Researcher: The target is a nucleotidyltransferase domain-containing protein from Synechococcales: MAALSTLGRIRQARHESWLADLRRKTEEVGQACVKQGIGIEQVLLFGSRARGDFDGHSDVDLIAVGTTQQDAEAVADALADAHLGDDLIAMSRESWQRKARASHPTWRATFSEAVPIFQRGS

The starting binder is a nanobody: QVQLQESGGGLVQPGGSLRLSCAASGFKVRHRNMSWVRQAPGEGREWVSTIKWKGGETYYADSVEGRFTIARDNVKNTLYLLMDSLKSDDTAVYYCARLSMLFGHIEYDYWGQGTQVTVSS

This is the structural model for those sequences.
Amino acid sequence: MAALSTLGRIRQARHESWLADLRRKTEEVGQACVKQGIGIEQVLLFGSRARGDFDGHSDVDLIAVGTTQQDAEAVADALADAHLGDDLIAMSRESWQRKARASHPTWRATFSEAVPIFQRGS
Amino acid sequence: QVQLQESGGGLVQPGGSLRLSCAASGFKVRHRNMSWVRQAPGEGREWVSTIKWKGGETYYADSVEGRFTIARDNVKNTLYLLMDSLKSDDTAVYYCARLSMLFGHIEYDYWGQGTQVTVSS
């Protein structure tokens, strides 16, 4: 089986460095949220285009999960203020859990592809 | 709580203009992608326009491009739809909605109650 090409290895290394930087910055935001008493639970990355960007390039889509919807909204605002993410989605723990239990193939595919980049108390 | 409240609809003659407003609370409009969606009598909901929060890019349905303008006022936390050159086909209830992108599909997680626009000759 063919190994990654030279260009493929370069692209993979750049992606891994980018992701490590995103995780580092998101960790800083997440810890600030915790110190402020915001009920942040996790932040997840999708790799996909924003649904409203019909001709855009690959966007950085982040989901902010908070204990309550109000917490999630505050996390999303903190991420936006830190210039993290192109599209931000805020979900309460309950909303996230409900979608994670859905049997629809699209929901299952999304959760299998989501990359946690911050998790409280991991 | 996240809430969206539209206003500014009414009865206008063809060729007329209206400005719709959508007051948002519970989140900052400057941090979210926002859309206008309309529903004519007996029809499904039809996407009208979107503004992306990052970069401020705007997008329009072919049926309204060149006539409608989406805008926001981040200080007032309000979204607008400026409608010019109105036609009878523009008659609908207009909804402000917050765009949520899940599963690679356009979805909206919060909607206003709607404001009626009627264009009649």

How does it sit, numbering each chain sequentially?

Modeller: All structures and outcomes here are computed predictions, untested by experiment. The binder's CDR1 and Arg98 face the target's acidic helix residues Glu73, Asp77 and Asp81. CDR2 meets target loop residues Asp59 and Asp86, while CDR3 covers the target's hydrophobic Phe46, Ile89 and Trp107.

Researcher: In CDR2, Tyr59 has no steady target contact. Does mutating tyrosine 59 to methionine weaken binding?

Modeller: Not weaker, just equivalent in the prediction, so the parent sequence stays. Methionine finds no steady partner either, probably explaining the tolerance.

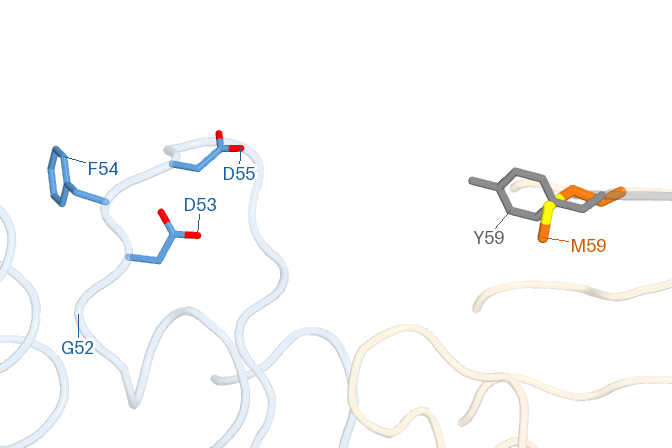
Tyrosine 59 to methionine, old side chain gray and new orange, with target Asp53 and Phe54 in blue. In every panel, a dashed line is a polar contact in that particular model; the text follows the consensus of the predictions, so the two can differ.

Researcher: In CDR3, Met101 grazes the target, Leu102 covers its hydrophobic patch, and Ile106 is free. Is methionine 101 to glutamate, leucine 102 to phenylalanine and isoleucine 106 to threonine better, worse or the same?

Modeller: Predicted about the same, and not kept. Binder Phe102 covers the same patch, perhaps enough to tolerate Glu101's like charge near target Asp87.

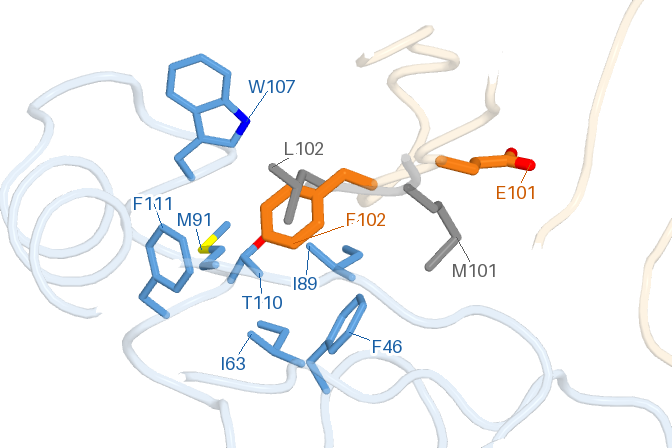
Leucine 102 to phenylalanine and methionine 101 to glutamate, with target Phe46, Ile89 and Trp107.

Researcher: Binder Phe27 brushes target Glu73, Lys52 pairs with target Asp59, and Phe103 lies against target Thr106, Trp107 and Thr110. True or false: phenylalanine 27 to arginine, lysine 52 to arginine and phenylalanine 103 to methionine cost binding.

Modeller: True, predicted binding falls sharply. No reliable pose emerges, so contacts cannot identify the culprit.

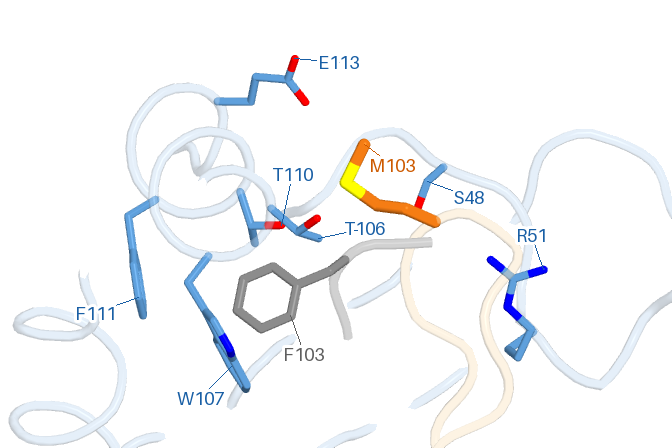
Phenylalanine 103 to methionine, overlaid on the parent's pose, with target Thr106, Trp107 and Thr110.

Researcher: Binder Arg32 and Arg98 form salt bridges with target Glu73, which binder Tyr110 skims. What would you anticipate from arginine 32 to isoleucine, arginine 98 to asparagine and tyrosine 110 to aspartate?

Modeller: A large predicted decline, with placement uncertain. Removing two positive charges and adding a negative one probably suits the acidic helix poorly.

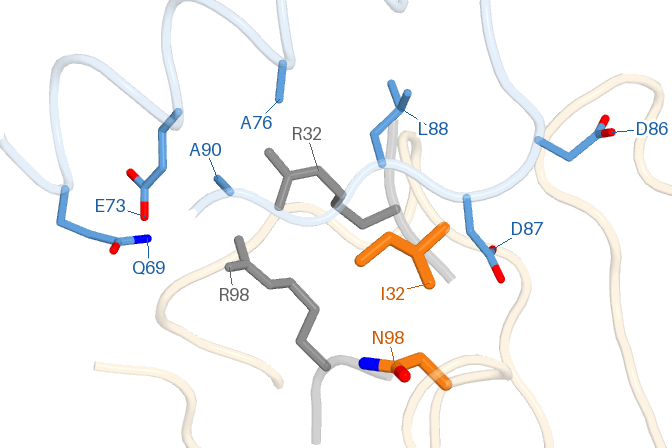
Arginine 32 to isoleucine and arginine 98 to asparagine, with target Glu73.

Researcher: Binder Ser100 just reaches target Ile89, while Leu102 and Phe103 both meet target Trp107. Would serine 100 to phenylalanine, leucine 102 to phenylalanine and phenylalanine 103 to proline give me a better binder?

Modeller: Yes, a better predicted binder, which becomes the parent sequence. Phe100 rests on target Ile89 and Trp107, Phe102 on target Phe46, Trp107 and Thr110, and Pro103 has no steady contact. Binder Met101 gains a backbone hydrogen bond to target Asp87. Extra hydrophobic burial may help, though this step isolates no mutation.

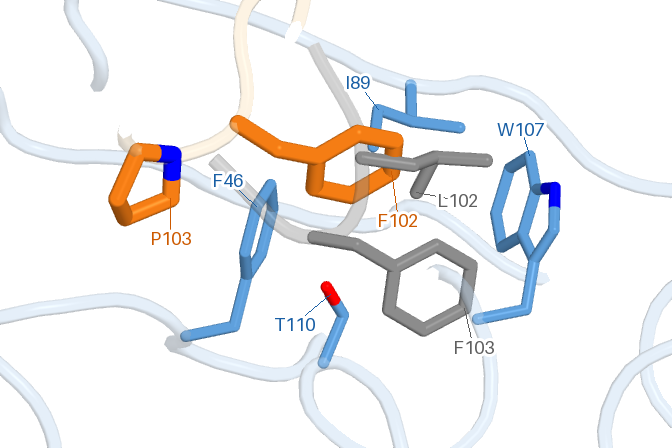
Leucine 102 to phenylalanine and phenylalanine 103 to proline, the old binder overlaid on the new pose, with target Phe46 and Trp107.

Researcher: Binder Gly26 and Phe27 graze the acidic helix, and Phe102 covers the hydrophobic patch. Hypothetically, would glycine 26 to lysine, phenylalanine 27 to leucine and phenylalanine 102 to glycine make binding worse or better?

Modeller: Worse, as modelled. Gly102 hardly reaches target Trp107, and the backbone bond to target Asp87 disappears. Those losses plausibly outweigh new contacts from binder Arg32 and Pro103.

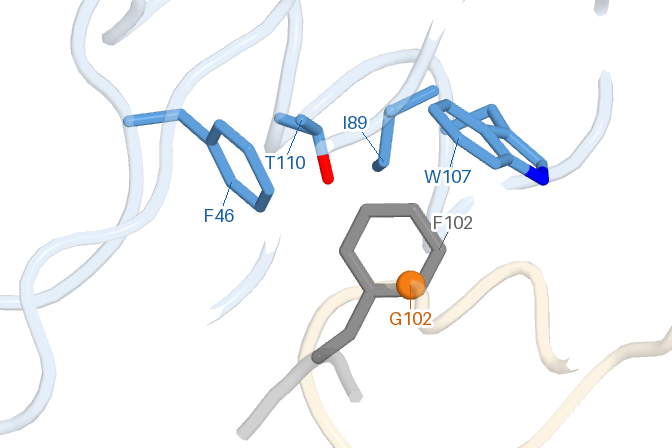
Phenylalanine 102 to glycine, with target Phe46 and Trp107.

Researcher: In CDR1, Lys28 leans on target Asp77. Does lysine 28 to arginine weaken binding?

Modeller: Not weaker, just equivalent as computed, so the parent sequence stays. Binder Arg28 and Arg32 add salt bridges to target Asp81 and Asp77 respectively, perhaps offset by the cost of shedding water.

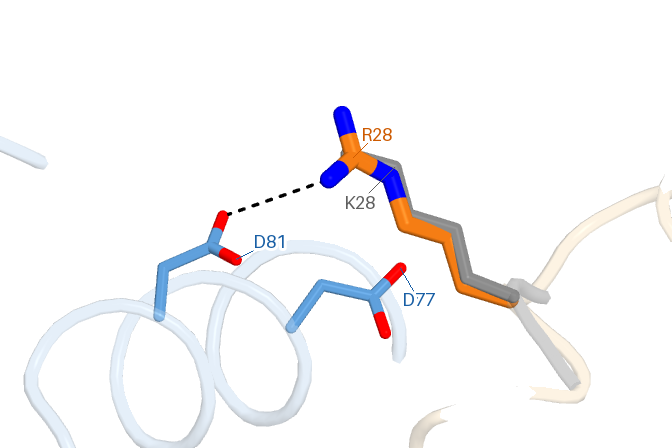
Lysine 28 to arginine, with target Asp77 and Asp81.

Researcher: Binder His31 hydrogen-bonds to target Asp77 and Asp81, Asn33 to target Asp87, and Phe102 sits on the hydrophobic patch. How do histidine 31 to alanine, asparagine 33 to tyrosine and phenylalanine 102 to threonine together compare with the parent sequence?

Modeller: Predicted worse. Tyr33 rests against target Asp87 and Thr102 still meets the patch, but the original hydrogen bonds from positions 31 and 33 vanish, which may contribute.

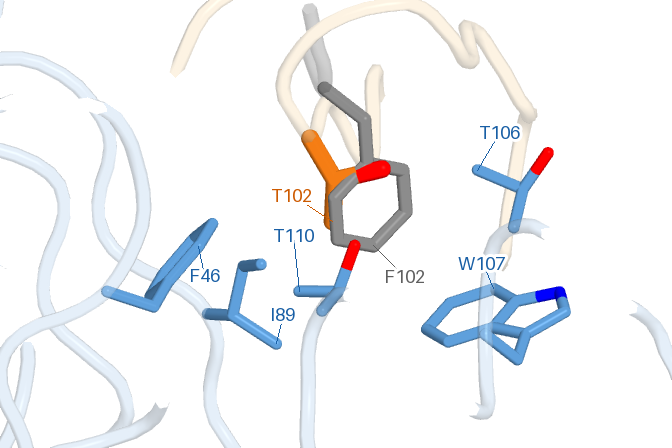
Phenylalanine 102 to threonine, with target Phe46, Trp107 and Thr110.

Researcher: True or false: arginine 32 to alanine alone, replacing a salt-bridge partner of target Glu73, costs binding.

Modeller: True, the predicted loss is large, leaving no dependable pose. This arginine probably anchors CDR1 to the acidic helix.

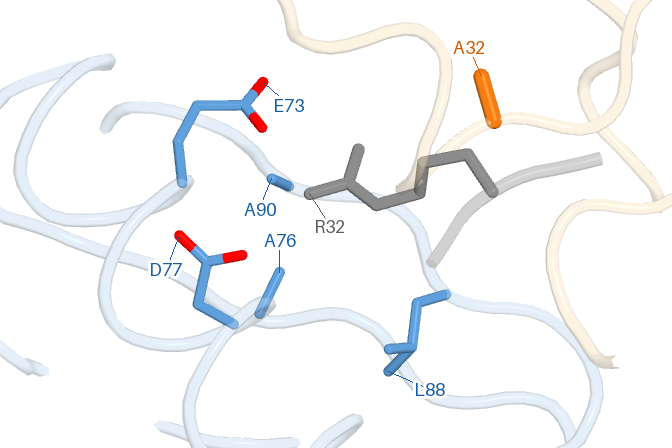
Arginine 32 to alanine, with target Glu73 and Asp77.

Researcher: Binder Phe100 presses against target Ile89 and Trp107. What do you expect from phenylalanine 100 to aspartate?

Modeller: A steep decline in predicted binding. Aspartate makes no lasting contact, and binder Met101 loses its backbone bond. A small charged group likely cannot replace a ring on this nonpolar surface.

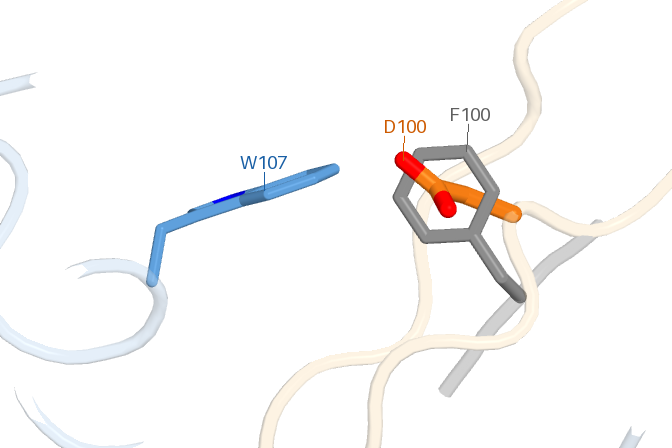
Phenylalanine 100 to aspartate, the old binder overlaid on the new pose, with target Trp107.

Researcher: In CDR3, Glu107 lightly touches target Trp107. Would ordering glutamate 107 to isoleucine give me a better binder?

Modeller: No, an equivalent one by prediction, and it is not kept. Isoleucine settles against target Trp107, while binder Lys54 loses its hydrogen bond to target Gly85, possibly cancelling the gain.

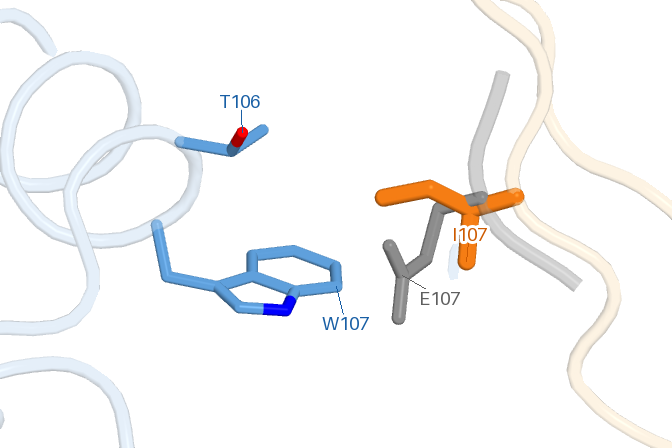
Glutamate 107 to isoleucine, with target Thr106 and Trp107.

Researcher: Binder Phe27 skims the acidic helix and His31 bonds to it. Binder Lys54 pairs with target Asp86 and bonds to the target backbone at His83 and Gly85. Would phenylalanine 27 to lysine, histidine 31 to methionine and lysine 54 to alanine be worse or better?

Modeller: Far worse in the prediction. The binder shifts, its residues 27 and 31 lack steady contacts, and Ala54 merely rests on target Asp86. Losing polar anchors in two loops is a plausible cause.

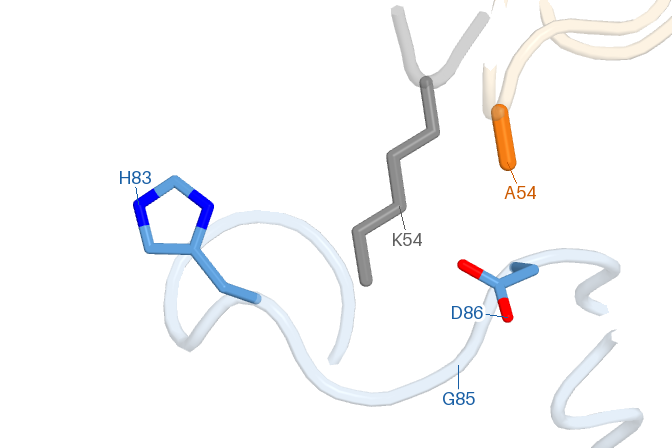
Lysine 54 to alanine, with target His83, Gly85 and Asp86.

Researcher: Binder Phe102 contacts target Phe46, Trp107 and Thr110. Does phenylalanine 102 to leucine weaken binding?

Modeller: Not weaker; predicted stronger, in fact, and this becomes the parent sequence. The restored leucine meets target Phe46, Thr106 and Trp107. Its smaller, branched shape may fit better alongside binder Phe100 and Pro103.

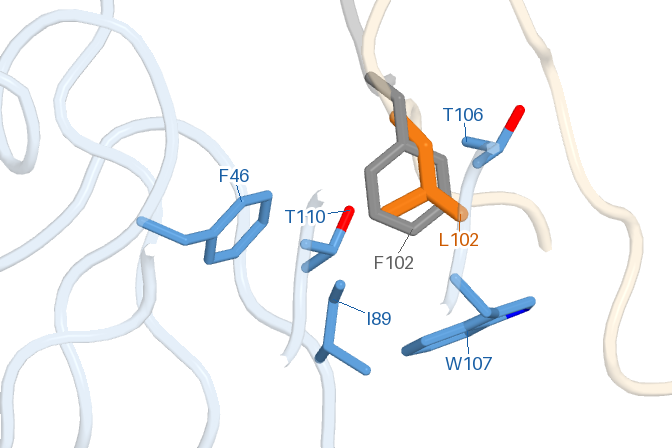
Phenylalanine 102 to leucine, with target Phe46, Thr106 and Trp107.

Researcher: In CDR2, Trp53 lies against target Ala80 and Asp86, bonding to the latter's backbone. Is tryptophan 53 to leucine better, worse or the same?

Modeller: Better, as modelled, and carried forward. Leucine nestles against target Asp86 and Leu88. Among other changes, binder Lys52 regains its salt bridge to target Asp59, while binder Lys54 loses its bridge to target Asp86. A smaller side chain may let the loops settle more favorably.

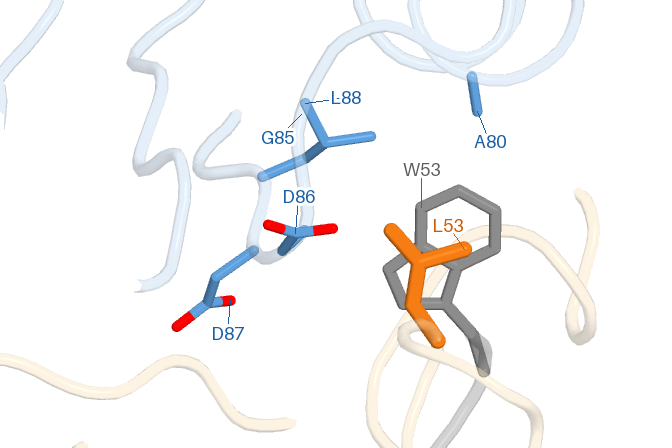
Tryptophan 53 to leucine, with target Ala80, Asp86 and Leu88.

Researcher: Binder Asn33 and the Met101 backbone bond to target Asp87, while CDR3's Asp109 has no steady partner. True or false: asparagine 33 to tryptophan, methionine 101 to glutamate and aspartate 109 to glutamate cost binding.

Modeller: True, predicted binding drops. Trp33 contacts target Asp86 and Asp87, and Glu101 keeps the backbone bond, but binder Lys28, Lys52 and Lys54 lose polar contacts. Bulk and negative charge beside these aspartates may be responsible.

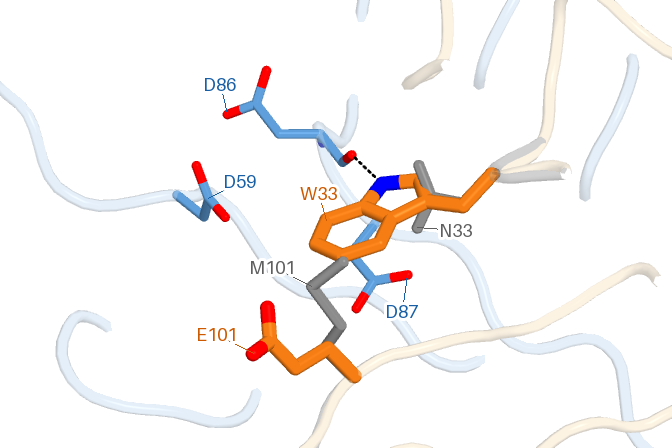
Asparagine 33 to tryptophan and methionine 101 to glutamate, with target Asp59, Asp86 and Asp87.

Researcher: Binder Phe100 covers target Ile89 and Trp107, Met101 bonds to target Asp87, and Glu107 now engages target Lys99 and Trp107. What would you anticipate from phenylalanine 100 to threonine, methionine 101 to isoleucine and glutamate 107 to isoleucine?

Modeller: A predicted decline. Ile101 preserves the backbone bond, but Thr100 meets only target Ile89, and Ile107 touches target Trp107 without glutamate's polar bonds. Reduced packing and lost charge pairing may both matter.

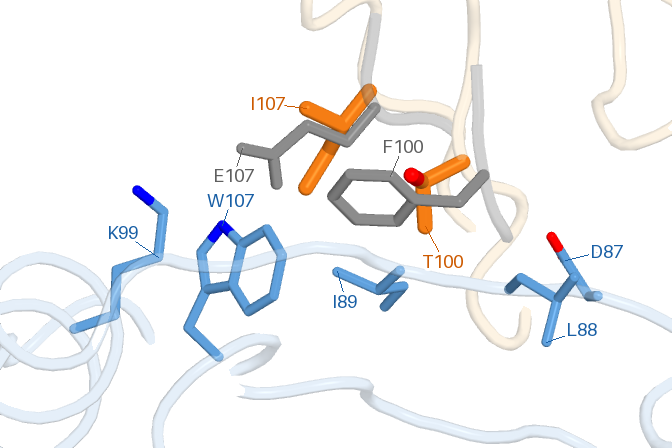
Phenylalanine 100 to threonine and glutamate 107 to isoleucine, with target Ile89, Lys99 and Trp107.

Researcher: Which design ranks best overall?

Modeller: The one carrying tryptophan 53 to leucine, serine 100 to phenylalanine and phenylalanine 103 to proline, predicted to bind far better than the start, with a confidently modelled interface: QVQLQESGGGLVQPGGSLRLSCAASGFKVRHRNMSWVRQAPGEGREWVSTIKLKGGETYYADSVEGRFTIARDNVKNTLYLLMDSLKSDDTAVYYCARLFMLPGHIEYDYWGQGTQVTVSS

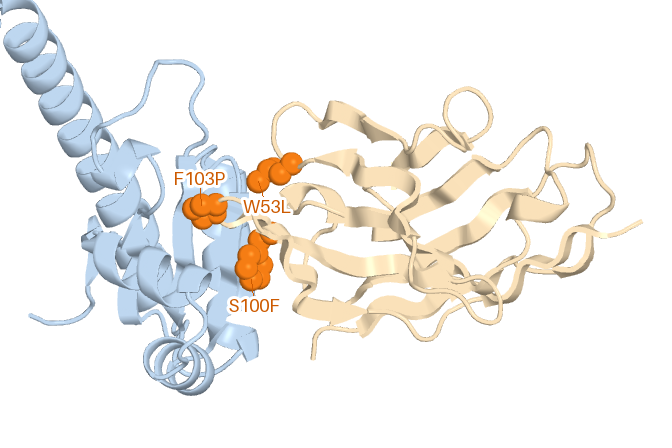
The whole final complex, target pale blue and binder pale orange, with side chains differing from the start as orange spheres.

Researcher: What does this target want from a binder?

Modeller: The predictions favor positive charges and hydrogen-bond donors against its acidic surface. The binder's Arg32 has the clearest support, joined by Lys28, Arg30, His31 and Arg98 along the helix, Lys52 and Lys54 at target Asp59, and Asn33 at target Asp87.

They also favor nonpolar side chains of suitable size: the binder's Phe100 and Leu102 over target Phe46, Ile89 and Trp107, and leucine rather than tryptophan at 53. Binder position 101 bonds through its backbone, and Glu107 appears replaceable in at least one background.

They disfavor removing the binder's Arg32 or putting aspartate at 100. Less certainly, because the mutations come in groups, they disfavor replacing its His31, enlarging Asn33, or shrinking position 102 to glycine or threonine.